Student: The site on cytochrome c6 from Synechococcaceae mixes greasy side chains, bare glycine and several positively charged residues. How can one small binder cover the oily parts without leaving polar groups unsatisfied or setting like charges against each other? The target is this chain:
Target: MATPDLAVGSQIFKSNCMGCHMGGRNSIIAAKTLKLDALHEYLLDTPEAIISQVTNGKNAMPAFGRRLNSEQIESVAAYVLDQAEKDWPRNG
The binder is a 94-residue minibinder, and it begins as this:
Starting design: PTKEERILMLKSFENKFEMYKEEGEKGLSPEVLVLMVKVLAEYPEEAVKYLDPEFIKEFKELVREKEKDKEFYEKYLKDDPRLKEQFEKVLKLQ

The predicted pose of the binder on its target:
Amino acid sequence: MATPDLAVGSQIFKSNCMGCHMGGRNSIIAAKTLKLDALHEYLLDTPEAIISQVTNGKNAMPAFGRRLNSEQIESVAAYVLDQAEKDWPRNG
Amino acid sequence: PTKEERILMLKSFENKFEMYKEEGEKGLSPEVLVLMVKVLAEYPEEAVKYLDPEFIKEFKELVREKEKDKEFYEKYLKDDPRLKEQFEKVLKLQ
């Protein structure tokens, strides 16, 4: 069983998610950030919940299940949680 | 945001537009389209420099189409003169 790959997750995030989620923010619904407290509030604080939302989409967030394979979706979900645990550090 | 973050943000919108080309409005909601317009209007020189000219051409065609769409106009543009200006700025991108 493959372990999610944070480097793959980072690349998926940069190419697909940065427009709306740069720095863990949310440009569509500002309060629904990817920060850890918001993930807890909206019950998106598990890999399974994030995988489901990335796969199926929700409201303005499109479904990625037809464009990204399961390993890519698992990897970006892991990346989001890893970044949320670190409070979305800037590596400037 | 840094220059690299701006470029990554712009390129993610290029990929988002590919979803529109495949799935139509299911791949690109009106709210995300509005966000794309706002960001391209904010960074026009970087958009022209770093994004595929074909994407810019096709996105401008979609923007023109949405300006003419009665439901879209009434919901997003009718009462938002700032967004109207941003739409116009994107249509001027070269």

Tutor: Start with the target's side. One helix offers K14, S15, N16, M18 and G19, with M22 just beyond it. Loops add I28, A60, P62 and F64, and the positive charges of R66, R67 and R90 lie around them. The binder's first helix covers most of this: E5 and L8 lie against M18, M9 and F13 against G19, and M19 against P62, F64 and R67. Its second helix brings V32 to A60 and L35 to C20, S27 and I28. All of this, structures and changes in binding alike, is a computational model's prediction and not an observation.

Student: The first round is M19I. M19 touches P62, F64 and R67 on the target. What does isoleucine do there?

Tutor: M19I is a poorer predicted binder, so the template stays as it is. I19 still reaches P62, F64 and R67, so the contacts don't explain the loss. Perhaps the stiffer, branched side chain fills the same space less well than flexible methionine.

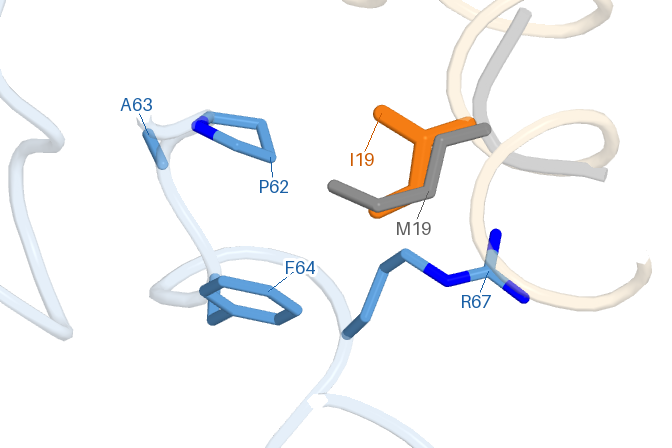
M19I beside target residues P62, A63, F64 and R67, with the old side chain in gray, the new one in orange and the target in blue. These views use one predicted model apiece and draw its polar contacts as dashes; the description keeps to bonds found in a majority of the models.

Student: Next is E5L. E5 lies against the target's M18 and M22, both greasy. Does leucine suit them?

Tutor: This replacement is predicted to destabilize the complex strongly, and the template is unchanged. The model no longer settles on a reliable placement for the binder, so there are no new contacts to read. One inference is that the negative charge of E5 matters on a target this rich in arginine, even though no salt bridge is listed for it.

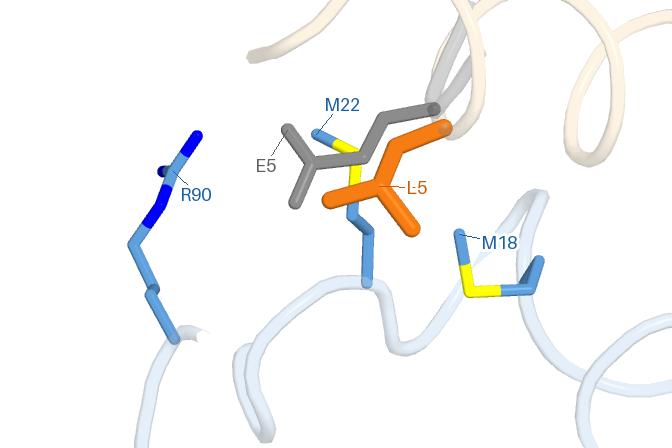
E5L, laid onto the earlier design's pose, with target residues M18, M22 and R90.

Student: The following round is F13L. F13 sits against G19 of the target. Can a smaller greasy residue take its place?

Tutor: F13L is a poorer predicted binder and is not carried forward. Here too the predicted placement is unreliable, which leaves L13 without contacts to interpret. Leucine is still greasy, so what goes missing is probably the broad aromatic ring that can lie over a bare glycine.

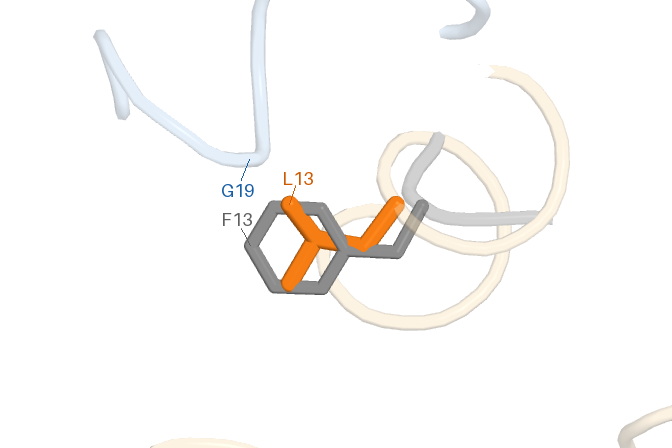
F13L beside target residue G19.

Student: Now E5 again, but with E5D. The old residue touches M18 and M22, and aspartate keeps the charge on a shorter side chain.

Tutor: The prediction hardly moves: E5D is about as good a binder as the template, which stays in place. D5 keeps M22 but no longer packs against M18. Set beside E5L, this fits the idea that the negative charge counts for more here than the full length of the side chain.

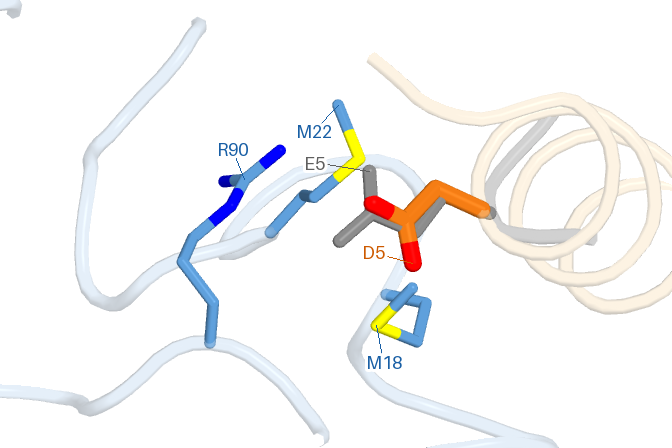
E5D beside target residues M18, M22 and R90.

Student: N15A comes next. N15 hydrogen-bonds to the backbone of the target's S15. What happens when that side chain is cut back?

Tutor: It is predicted to destabilize the complex, so N15 remains in the template. A15 only grazes S15, N16 and R67, and V32 also loses its contact with A60. Alanine has no polar group to replace the hydrogen bond, which probably accounts for part of the loss.

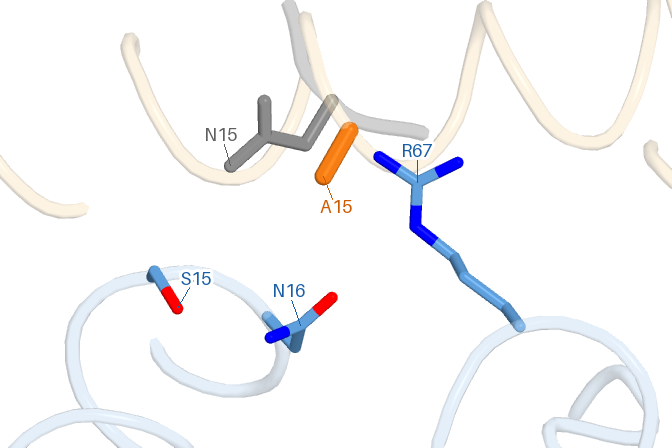
N15A beside target residues S15, N16 and R67.

Student: In the next round M9, which rests on the target's G19, becomes tyrosine: M9Y. Would an aromatic ring cover the glycine better?

Tutor: M9Y is a much poorer predicted binder, and the template keeps M9. The model finds no dependable placement, so Y9 has no contacts to discuss. Tyrosine is bulkier and more rigid than methionine, and the likeliest reading is that this spot lacks room for it.

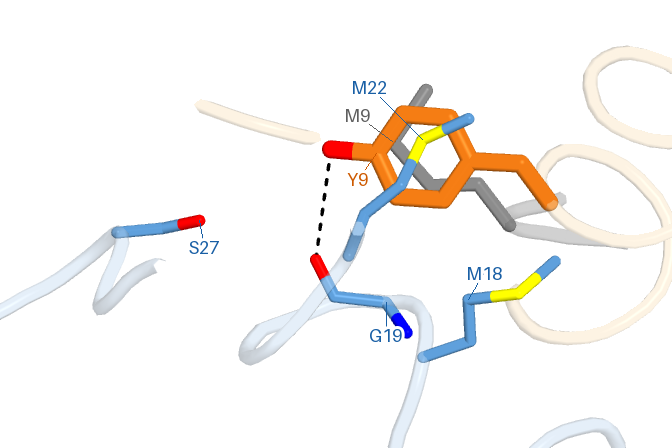
M9Y beside target residues M18, G19, M22 and S27.

Student: Then K16I. K16 makes a hydrogen bond to the backbone of the target's N16, so this replacement trades a charged, bonded side chain for a greasy one.

Tutor: K16I is a far better predicted binder, and it becomes the template. The contacts alone don't explain the gain, because the hydrogen bond is gone and I16 only brushes N16. A plausible reason is charge: the target already carries K14, R66 and R67 in this region, and the binder no longer adds a lysine of its own.

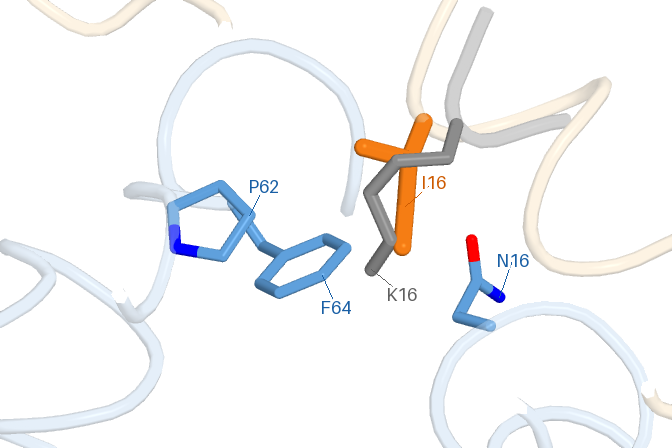
K16I beside target residues N16, P62 and F64.

Student: With I16 in the template, the next replacement is E22Y. E22 forms a salt bridge with the target's R67. Does losing it hurt?

Tutor: Barely, if at all: E22Y is predicted to bind about as well as the template, which is kept. Y22 makes no steady contact with the target. The salt bridge therefore seems to add little net strength in the model, perhaps because both charges must give up water to form it.

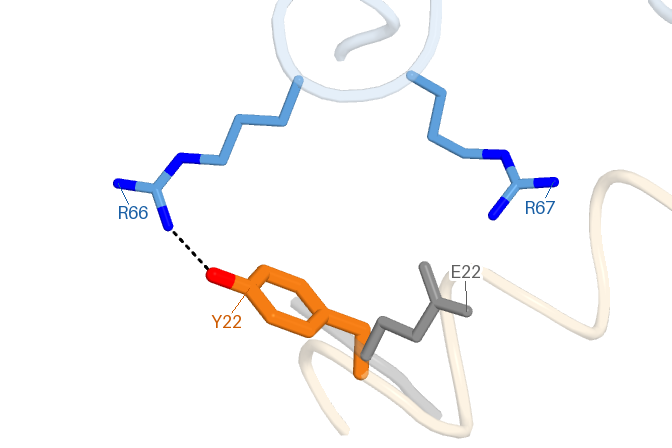
E22Y beside target residues R66 and R67.

Student: M9 comes up again, this time as M9F. The old side chain still packs against G19, and phenylalanine is an aromatic without tyrosine's hydroxyl.

Tutor: M9F is predicted to destabilize the complex badly, and the template does not change. Once more the binder has no reliable predicted placement. Since the ring fails with or without the hydroxyl, its bulk and stiffness look like the more probable problem.

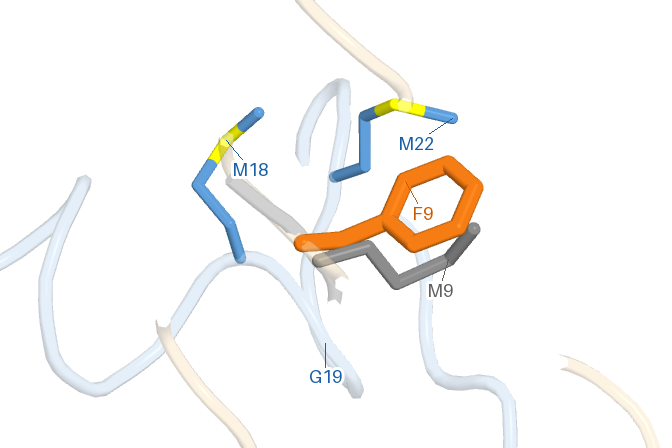
M9F beside target residues M18, G19 and M22.

Student: S29P moves to the loop before the second helix, where S29 touches the target's A60. What does proline do?

Tutor: It makes a poorer predicted binder, so S29 stays. P29 still packs against A60, and E31 even gains a contact with that residue, so the contacts don't account for the drop. Proline does restrict the backbone, and that may carry a cost in this loop.

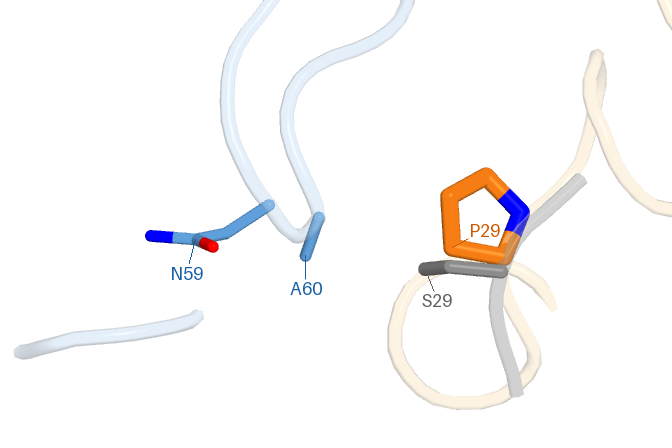
S29P beside target residues N59 and A60.

Student: The next round is E23D. E23 only skims A63 and R66 on the target. Is a shorter acid any different?

Tutor: The predicted binding is about the same, and the template stands. D23 does form a salt bridge with R66, yet the prediction shows no benefit. As with E22, a charge pair at this edge may cost about as much as it returns.

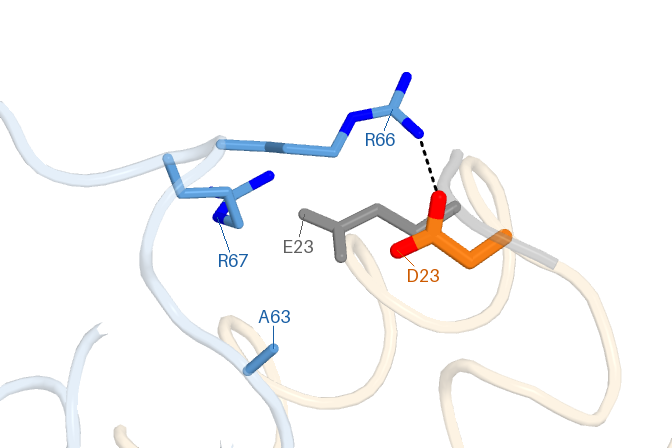
E23D beside target residues A63, R66 and R67.

Student: M19I returns, now on the template that carries I16. M19 again touches P62, F64 and R67. Does the changed background matter?

Tutor: It appears to. This time M19I is a better predicted binder, and K16I/M19I becomes the template. I19 touches the same target residues as M19 did, while the neighboring E18 now packs against R67. That extra contact may help, but why the same replacement goes from loss to gain isn't clear from the contacts. The safe lesson is that its value depends on what surrounds it, including position 16.

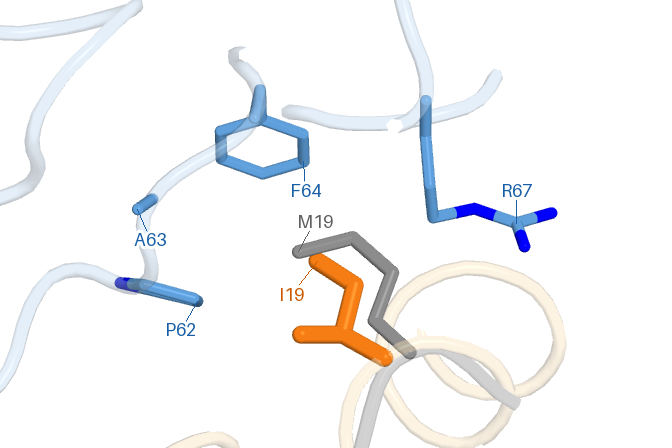
M19I, in the design that carries I16, beside target residues P62, A63, F64 and R67.

Student: L35W is next, on the second helix. L35 packs against C20, S27 and I28 of the target. Does a large aromatic gain anything?

Tutor: Nothing the model can distinguish: L35W is predicted to bind about as well as the template, which remains. W35 hydrogen-bonds to the backbone of G19 and keeps S27 and I28, but it gives up C20. Nearby, V32 gains I28 while E31 loses it. The gains and losses probably cancel.

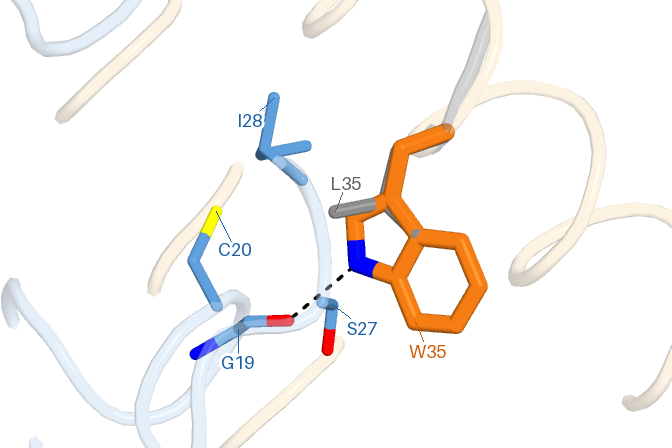
L35W beside target residues G19, C20, S27 and I28.

Student: Now I19Q. I19 lies against P62, F64 and R67. Could a polar side chain find a partner there?

Tutor: It finds one, but I19Q is still a far poorer predicted binder, and the template keeps I19. Q19 hydrogen-bonds to the backbone of A63 and stays against R67, while its contacts with P62 and F64 disappear. The likely reason is that a polar side chain is a poor match for the greasy surface those two residues present.

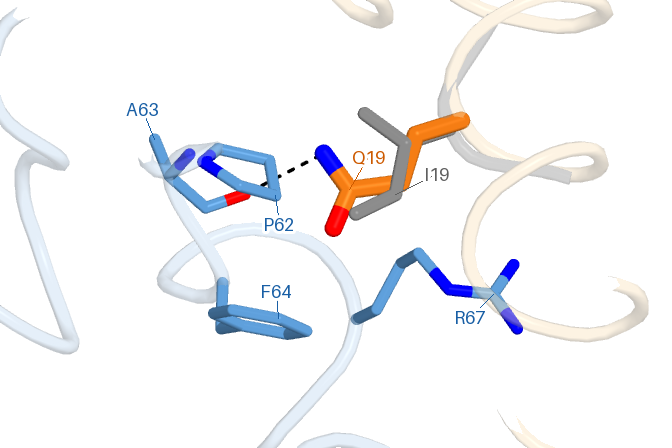
I19Q beside target residues P62, A63, F64 and R67.

Student: N15T revisits the residue that hydrogen-bonds to the backbone of the target's S15. Threonine also has a polar group.

Tutor: N15T is predicted to destabilize the complex, so N15 stays. T15 does keep the hydrogen bond to S15's backbone, so that bond can't be the whole story. Elsewhere E18 loses R67, and S29 loses its hydrogen bond to the backbone of A60. Threonine's shorter, branched side chain may fit less well and disturb its surroundings.

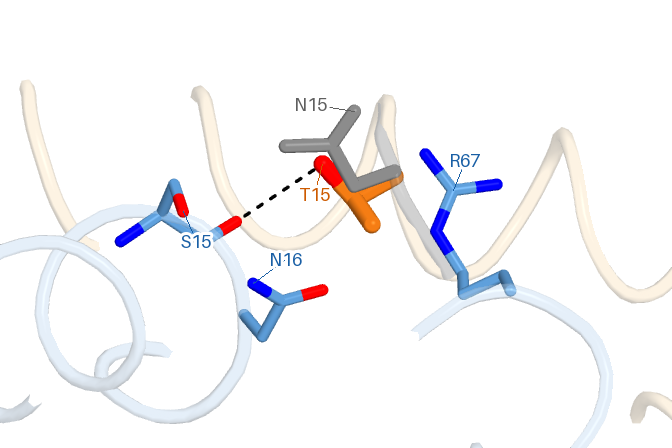
N15T beside target residues S15, N16 and R67.

Student: M9Y appears again, on the template with I16 and I19. M9 now touches both G19 and M22. Does the new background make room for tyrosine?

Tutor: No: M9Y is again a much poorer predicted binder, and M9 is retained. The model still can't place the binder reliably. Unlike M19I, this replacement does badly in both backgrounds, which supports the inference that a rigid ring is too bulky here.

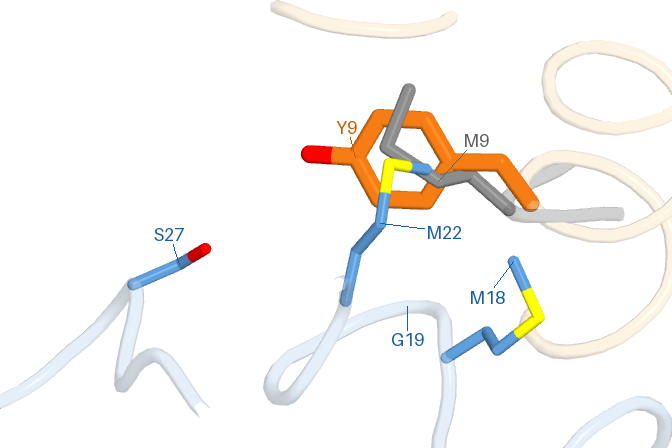
M9Y, in the design that carries I16 and I19, beside target residues M18, G19, M22 and S27.

Student: Which design stands at the end, and how does it differ from the start?

Tutor: The best design is K16I/M19I, and it is predicted to bind far better than the starting design. K16I brings a large predicted gain by itself, and M19I adds a further one once I16 is present.
Final design: PTKEERILMLKSFENIFEIYKEEGEKGLSPEVLVLMVKVLAEYPEEAVKYLDPEFIKEFKELVREKEKDKEFYEKYLKDDPRLKEQFEKVLKLQ

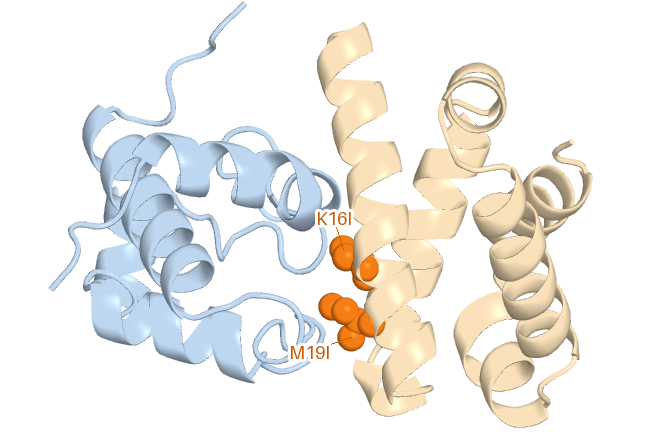
The whole final complex, with the target in pale blue, the binder in pale orange and the side chains that differ from the start as orange spheres.

Student: What, then, does this target want from a binder?

Tutor: The predictions favor a first helix that matches the target's surface patch by patch. Against G19, position 9 needs a flexible, greasy side chain such as methionine, and aromatic rings are best avoided. Position 13, also over G19, favors phenylalanine over leucine. Position 19 faces P62 and F64 and needs a greasy side chain: isoleucine is preferred once I16 is present, methionine with K16, and glutamine is to be avoided.

Position 15 favors asparagine, since neither alanine nor threonine replaces it well, even though threonine keeps the hydrogen bond. At position 5, an acid of either length is acceptable and leucine is not. At position 16, isoleucine is strongly preferred to lysine, perhaps because the target is already so positive there.

Other positions are more forgiving. L35 can become tryptophan, E23 can become aspartate and E22 can lose its salt bridge, all with little predicted change, so extra charge pairs at that edge are not a dependable route to strength. In the loop, serine at position 29 is favored over proline. K26 still sits near the target's R66, a meeting of like charges that no round tests. Finally, a replacement that fails in one background can deserve a second look in another, as M19I shows, though M9Y shows that the answer may not change.